Nanobody substitutions against a stress responsive alpha/beta barrel protein

The target was a stress responsive alpha/beta barrel protein from Actinomycetes.

Target sequence: MVTHTLVFAFPADMTDEDRAEFFREGSALVLGTGFAETYRHWPHVPLTDAVGQVLAPVFTPSAMAQVECRDFAAMRRLFAHPSLAAFVGRWQSRFPYQAVSVNTGPAQPE

Starting nanobody, numbered sequentially along the chain: QVQLVESGGGLVQPGRSLRLSCAASGYTGTPFNMAWYRQAPGKQRELVASISIEGETYYADSVKGRFTISRDNGKNTVYLQMNSLKPEDTAVYYCNVELGQYWGQGTQVTVSS

The two are predicted to dock like this:
């Protein structure tokens, strides 16, 4: 299993209902490709209210998602899927969100 | 950090051609997915074309046969050759890498008599 981890920064006007719709549509589409085994997402839980103390924040997180694929070949097929590109375009039109990701293989031995 | 810089937009007459370029600077490795989107005033941003790291392409029905996407993996650059341009192609064109993770600022294409 290999994992694609996404961290999102949603704009302030994207409500909890809009975010739930985003993840519902995204998970259905990702799983529907047949290239993803699992899709999970979580809201960010801030441990401090002092976000304004960061003088030059690079990225303020809103949520995380994780997609597991059988292998990196399946993950590449998922990334090439035009329905995902179309999904991105539709949601970016409504809410110009940011995302960063990392792709990982099996956990490294300790 | 990663920056995407689009170029090649402009004002052209119907039936003419333009070639858009987008270079991804600061990106380590070769992007798995590169794409062109467009957004006209009052419309949603739509996928125009995409190309995978292996060169597999997709085109929106409205541009098939007129537009060609290509990439140079050695330069992390994606191109959009736009032939037989129509007024309906007028939009801001956005370069995208990695399914919405990195976006350019956009380049205006205007097709007008």
């Amino acid at each position: 299993m290999v994992t694609h981890t996404l961290v999102f920064a949603f704009p302030a006007d994207m409500t909890d209902e809009d975010r739930a719709e985003f993840f519902r549509e995204g998970s259905a589409l990702v799983l529907g490709t047949g290239f993803a085994e699992t899709y999970r997402h979580w809201p960010h839980v801030p441990l401090t209210d002092a976000v304004g103390q960061v003088l030059a924040p690079v990225f303020t997180p809103s949520a995380m998602a994780q997609v597991e694929c059988r292998d990196f070949a399946a993950m590449r097929r998922l990334f090439a899927h035009p329905s995902l590109a179309a999904f991105v375009g539709r949601w970016q039109s409504r809410f110009p969100y940011q995302a960063v990701s990392v792709n990982t293989g099996p956990a490294q031995p300790e | 950090q990663v920056q995407l810089v689009e170029s090649g937009g402009g004002l052209v007459q119907p039936g003419r051609s333009l070639r858009l370029s987008c270079a991804a600077s600061g990106y380590t490795g070769t992007p798995f997915n590169m794409a062109w989107y467009r957004q006209a005033p009052g419309k949603q941003r739509e996928l125009v074309a995409s190309i995978s790291i292996e060169g597999e392409t997709y085109y929106a029905d409205s541009v098939k046969g007129r537009f060609t996407i290509s990439r140079d993996n050695g330069k992390n650059t994606v191109y959009l050759q736009m032939n037989s341009l129509k007024p309906e192609d007028t939009a801001v064109y956005y370069c995208n890498v990695e399914l919405g993770q990195y976006w350019g600022q956009g380049t205006q294409v205007t097709v007008s008599s």

All structures and effects on binding described here were computed predictions, not measured results.

The first design carried F32->H in CDR1, and its predicted binding strength was higher than that of the starting nanobody. Histidine lay against target helix residues R76 and F79, just as phenylalanine had. The differences arose elsewhere: binder Y37 and R45 engaged target Q92, and binder L47 met target G89, while binder N33 and Y37 lost their hydrogen bonds to the target backbone. The smaller, more polar ring may have let the framework settle differently. This design became the running best.

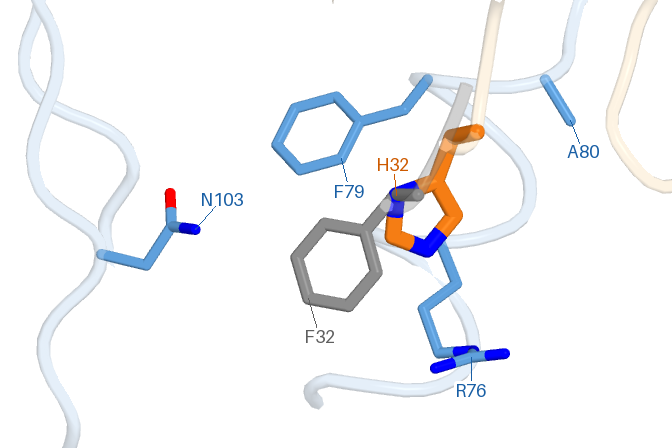
F32->H beside target R76, F79 and A80, with the old side chain gray, the new one orange and target residues blue. Dashes in these pictures mark polar contacts in a single prediction; a bond that most other predictions lack is treated as absent in the text.

With Q101->H in CDR3, the binder was expected to bind less avidly than the running best. Glutamine had rested on target strand residue A99 and hydrogen-bonded to target S101. Histidine kept both interactions and also packed against target V100 and S101, so the contacts did not explain the decline.

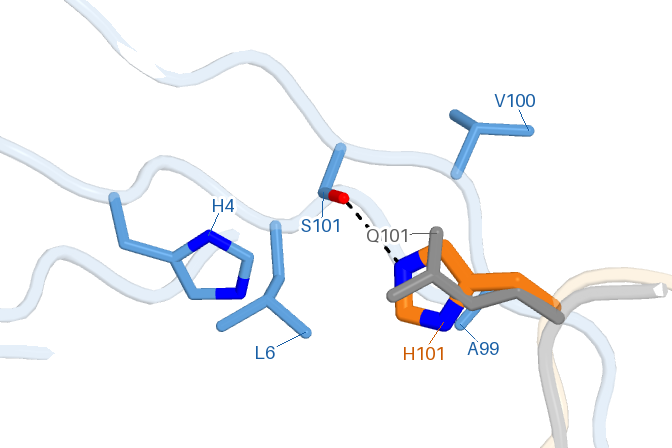
Q101->H beside target A99, V100 and S101.

The CDR1 substitution N33->V greatly weakened predicted affinity. Asparagine had grazed target F79 and A85, whereas valine grazed only F79. Binder Y37 regained its hold on target A85, but the recently acquired framework contacts with target Q92 and G89 disappeared. Valine branches close to the backbone, and may have disturbed the loop without reaching far enough to pack usefully.

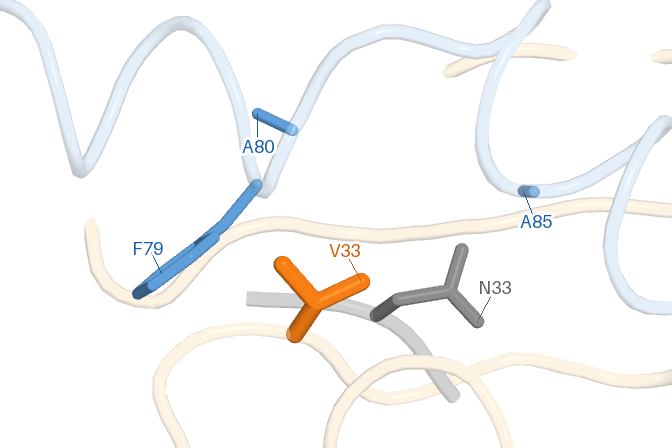
N33->V beside target F79, A80 and A85.

Applied together, N33->W/E56->Y/Q101->T were predicted to be highly detrimental to binding. No reliable pose emerged. Binder N33 and, in CDR2, E56 had only skimmed the target's helical surface, so aromatic rings there may have lacked room, while threonine shortened the side chain that had reached target S101. The three effects could not be separated.

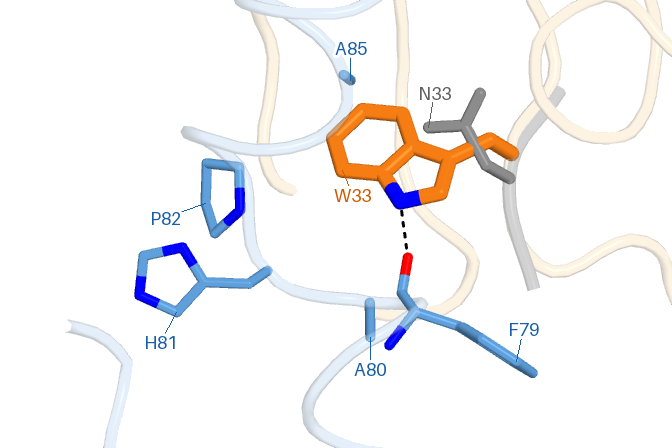
N33->W beside target F79, A80, P82 and A85.

The design with S50->K in CDR2 was modelled as binding far more loosely. Serine had made a glancing contact with target A85, and with lysine the complex could not be modelled with confidence. A long, charged side chain was probably hard to accommodate against this small nonpolar helix residue.

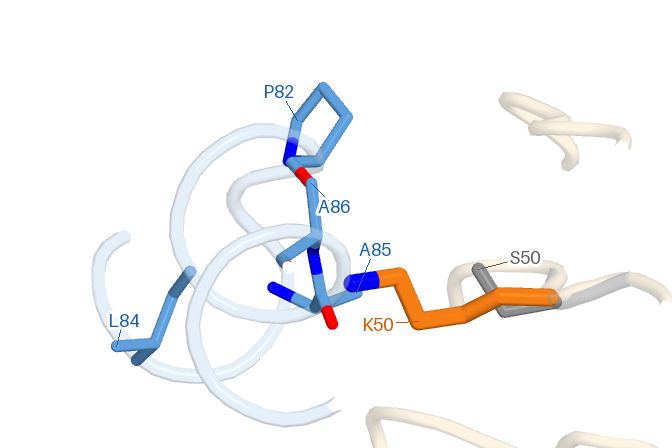
S50->K, laid onto the earlier design's pose, beside target P82, L84, A85 and A86.

Carrying I53->P/G100->E, the predicted complex appeared much less stable than the running best. Position 53 in CDR2 had no lasting target contact as either residue. In CDR3, glycine had brushed target V88 and Q92, and glutamate now pressed against target V88, Y97 and A99. Binder Y37 recovered its hydrogen bond to target A85, but framework contacts with target Q92 and G89 were lost. A carboxylate among nonpolar side chains may have been costly, as may proline's constraint on the loop.

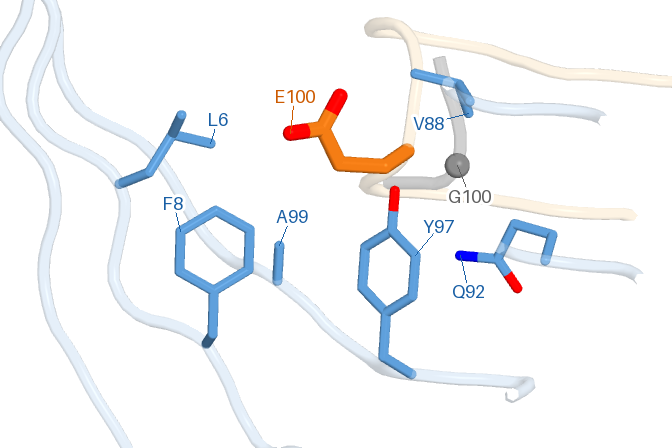
G100->E beside target V88, Q92, Y97 and A99.

Predicted binding strength for S50->K/S52->T/L99->F was far lower than for the running best, and the pose was uncertain. Binder S52 in CDR2 had rested on target A80, and L99 in CDR3 had occupied a hydrophobic patch formed by target F79, L84, A85 and V88. Since the lysine alone had already produced a similar outcome, this design said little about the other substitutions.

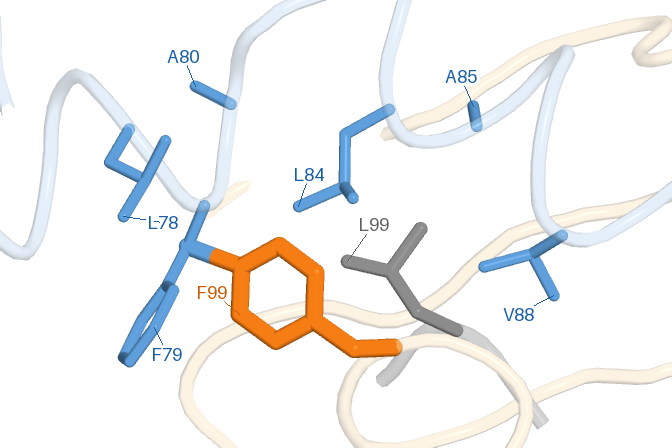
L99->F beside target F79, L84, A85 and V88.

With S50->T/I53->F/E56->K, all in CDR2, the binder was expected to bind much less avidly. Threonine packed against target A85 more fully than serine had, phenylalanine found no steady partner, and lysine lost the light contact that glutamate had made with target A80 and P82. Crowding at position 50 or charge reversal at 56 might have mattered, but these modest contact changes hardly accounted for so large a drop.

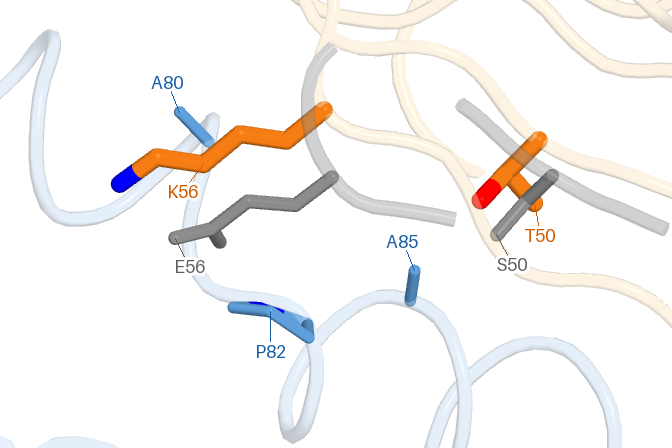
E56->K and S50->T beside target A80, P82 and A85.

On its own, L99->F left predicted affinity about as it was. Phenylalanine kept leucine's contacts with target F79, L84 and V88 but not with A85, which binder Y58 picked up. Binder H32 lost its packing on target R76. The hydrophobic patch apparently tolerated an aromatic ring without rewarding it, and leucine was retained.

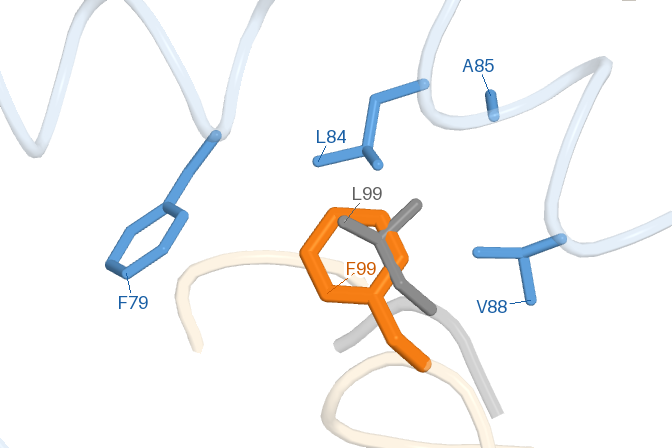
L99->F beside target F79, L84, A85 and V88.

The pair L99->R/Q101->V was predicted to be severely detrimental to binding and gave no dependable pose. Arginine put a charge where leucine had met the hydrophobic patch, and valine had no side-chain group able to hydrogen-bond to target S101. Either mismatch could have contributed.

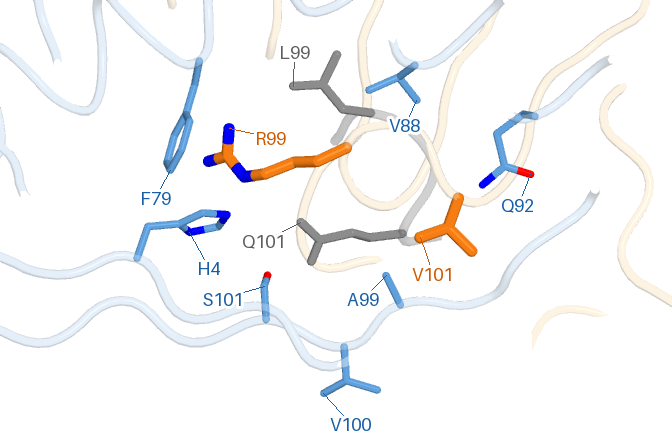
L99->R and Q101->V beside target F79, V88, A99 and S101.

The design with I53->V/Q101->S was computed to bind much more loosely. Position 53 still had no steady target contact. Serine hydrogen-bonded to the backbone of target A99, but lost glutamine's packing there and its bond to target S101; binder R45 also lost its bond to target Q92. Shorter reach at position 101 was a plausible cause, although an indirect effect of valine could not be excluded.

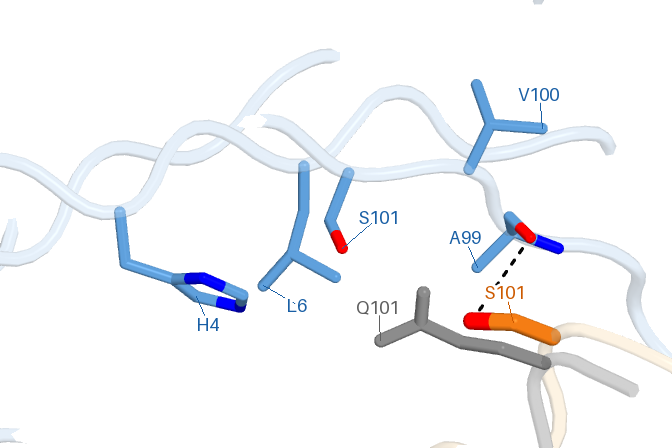
Q101->S beside target A99, V100 and S101.

Carrying L99->W, the modelled complex appeared less stable than the running best. Like phenylalanine, tryptophan covered target F79, L84 and V88 but missed A85. Binder E56 and Y58 gained packing on target A80 and A85, respectively, while binder H32 left target R76, and binder R45 and W103 both lost contact with target Q92. The indole seemed to exceed the size the patch could accept without displacing the framework.

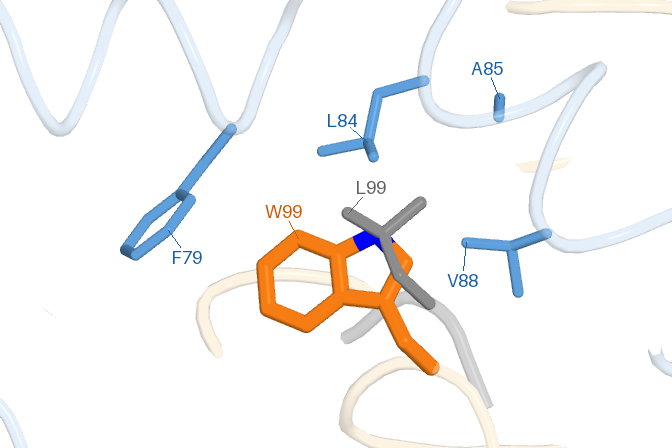
L99->W beside target F79, L84, A85 and V88.

Binding strength for S52->L/E54->D/L99->W was predicted to be far lower than for the running best. Tryptophan alone had still allowed a defined pose, whereas this combination did not, so the CDR2 substitutions probably added to the damage. Binder E54 had made no steady target contact, which made crowding by leucine, where S52 had met target A80, the more direct explanation, though an unproven one.

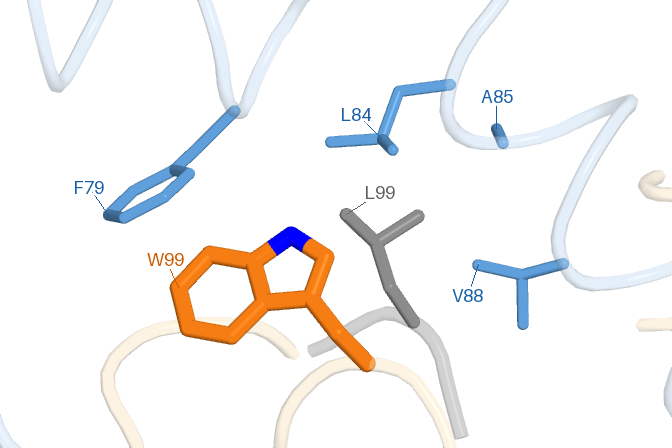
L99->W beside target F79, L84, A85 and V88.

With Q101->N, the binder was expected to bind less avidly. Asparagine preserved the hydrogen bond to target S101 but no longer packed on target A99. Because it is glutamine shortened by a methylene group, the result suggested that the side chain's length mattered as well as its amide.

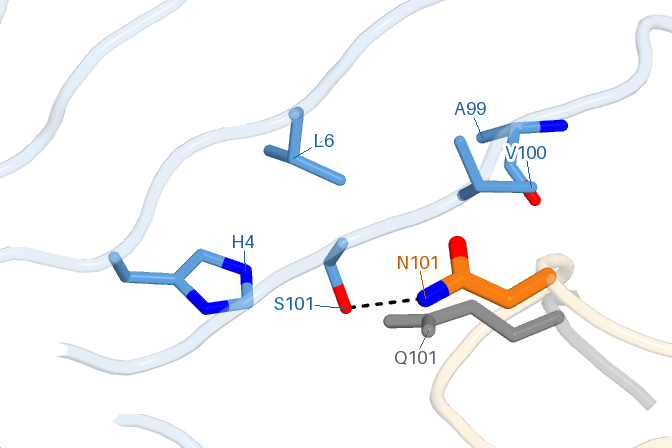
Q101->N beside target A99, V100 and S101.

The combination H32->W/E54->Q/L99->I sharply weakened predicted affinity, leaving the binder's placement unresolved. Tryptophan added bulk where histidine had met target R76 and F79, and isoleucine moved the branch point of the side chain serving the hydrophobic patch. Glutamine removed a charge at a position without lasting contacts. No substitution could be singled out.

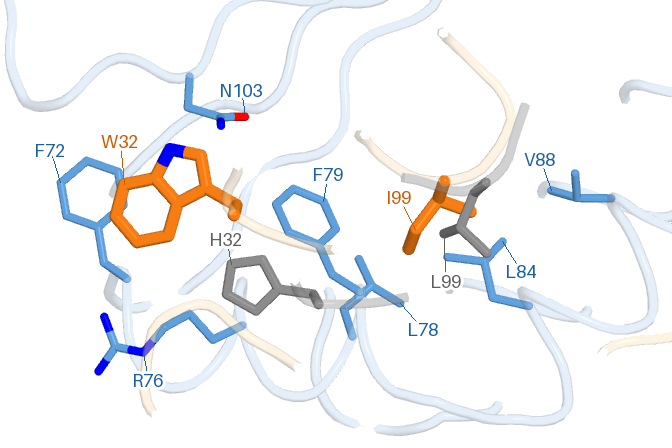
L99->I and H32->W beside target R76, F79, L84 and V88.

Applied to the running best, I53->L/L99->D/G100->S were predicted to be strongly detrimental to binding, and no trustworthy pose was found. Binder I53 had lacked a steady partner, and G100 had only brushed the target. Aspartate was the likeliest culprit on chemical grounds, since it offered a short, charged side chain to target F79, L84, A85 and V88.

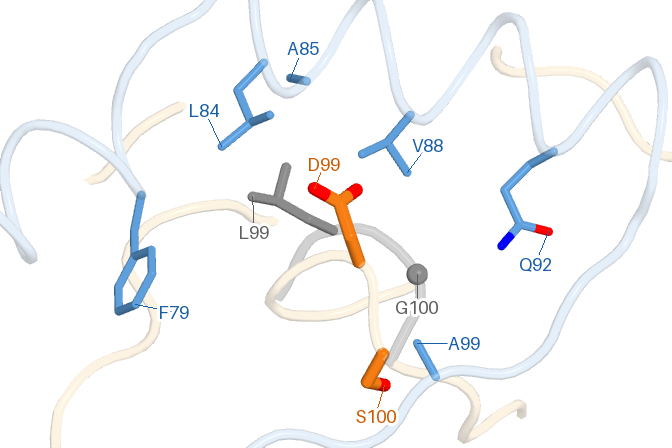
L99->D and G100->S, laid onto the earlier design's pose, beside target F79, L84, V88 and Q92.

The design with H32->D/N33->W was modelled as binding far more loosely, with no well-defined complex. Aspartate might in principle have paired with target R76, but it removed the ring that had packed on that residue and on target F79. Tryptophan at position 33 had now appeared in two designs with uncertain poses, suggesting excess bulk, although it was never tested alone.

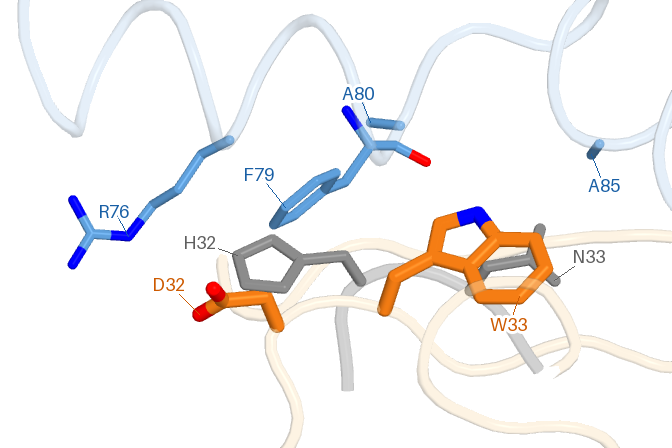
H32->D and N33->W beside target R76, F79, A80 and A85.

Carrying T30->V/H32->F/G100->S, the predicted complex appeared more stable than the running best. The pose shifted. Valine in CDR1, like threonine, had no steady target contact; the restored phenylalanine packed on target R76 but not F79; and serine grazed only target V88. Binder Y37 regained its packing and backbone hydrogen bond at target A85, and binder Q44 moved from target S93 to R90, while binder Y37 and R45 released target Q92.

Since histidine had earlier been preferred at position 32, the gain presumably depended on valine, serine or the combination. The Y37 hydrogen bond was not a sufficient explanation, having also returned in designs predicted to be weaker. All three substitutions passed into the new running best.

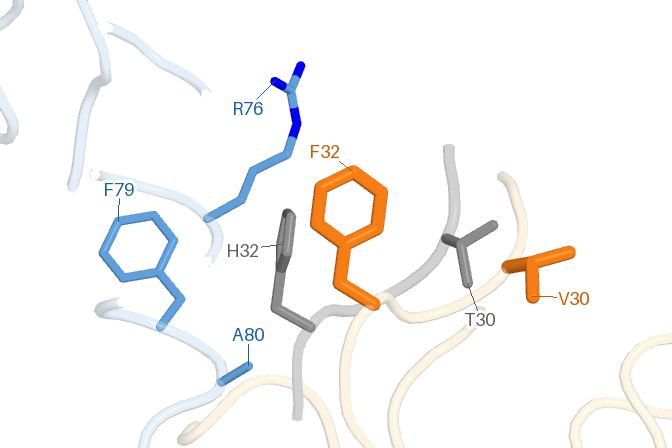
H32->F and T30->V beside target R76, F79 and A80.

Predicted binding strength for F32->L/N33->L was higher than for that running best. Leucine at position 32 preserved the packing on target R76. At position 33, asparagine had only skimmed target F79 and A80, whereas leucine packed against A80. Longer than valine and less bulky than tryptophan, it may have suited this small nonpolar surface, although the paired substitutions shared the credit. Both were kept.

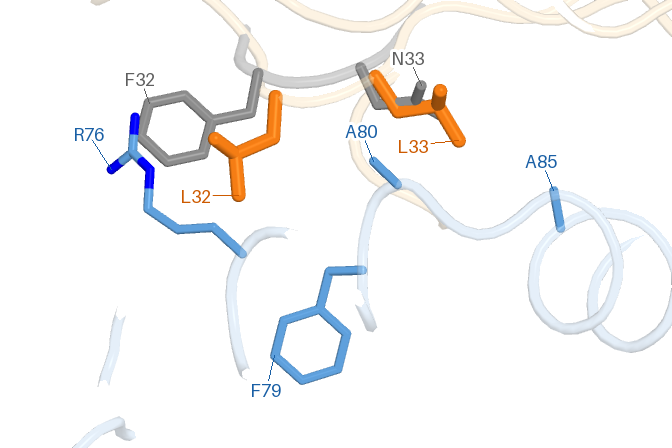
F32->L and N33->L beside target R76, F79, A80 and A85.

This design was the best overall, with a confidently modelled interface and predicted binding far stronger than at the start. It differed from the starting nanobody by T30->V/F32->L/N33->L/G100->S.

Final sequence: QVQLVESGGGLVQPGRSLRLSCAASGYTGVPLLMAWYRQAPGKQRELVASISIEGETYYADSVKGRFTISRDNGKNTVYLQMNSLKPEDTAVYYCNVELSQYWGQGTQVTVSS

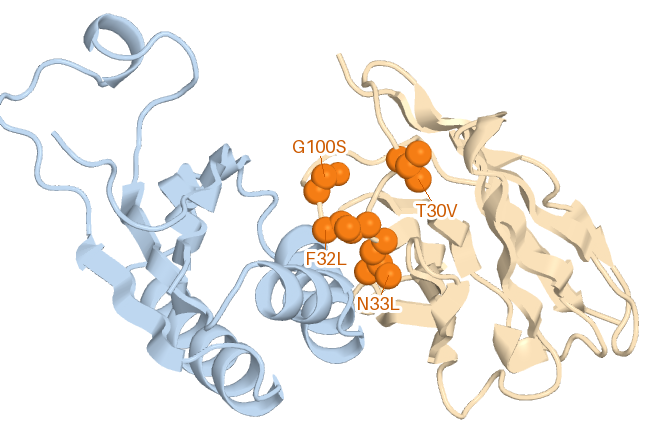
The final complex, with the target pale blue, the binder pale orange and the side chains that differed from the start as orange spheres.

The predictions favored moderately sized nonpolar side chains against the target's helical face: binder L32 on target R76, L33 on A80, and L99 on F79, L84 and A85. Phenylalanine was tolerated at position 99, but tryptophan was disfavored. At binder position 101 they favored glutamine, which in the final design packed on target Q98 and hydrogen-bonded to the backbone of target A99. Small residues at binder positions 50, 52 and 100 were preferred, on evidence drawn mostly from combined substitutions.

Much of the remaining interface rested on framework residues that were never varied. Binder Y37 packed on target A85 and G89 and hydrogen-bonded to the A85 backbone, while binder L47 covered target P82, A85 and A86, helped at P82 by Y58 of CDR2. Binder Q44 and R45 engaged target G89, R90, S93 and R94 between them, and binder W103 both packed on and hydrogen-bonded to target Q92.

The predictions argued against lysine at binder position 50, valine at 33, and histidine or shorter side chains at 101. Less directly, they also disfavored charges at 99 or 100 and tryptophan at 32 or 33. What they favored throughout was a fit of size and polarity to the target surface, since added contacts alone did not reliably improve predicted binding.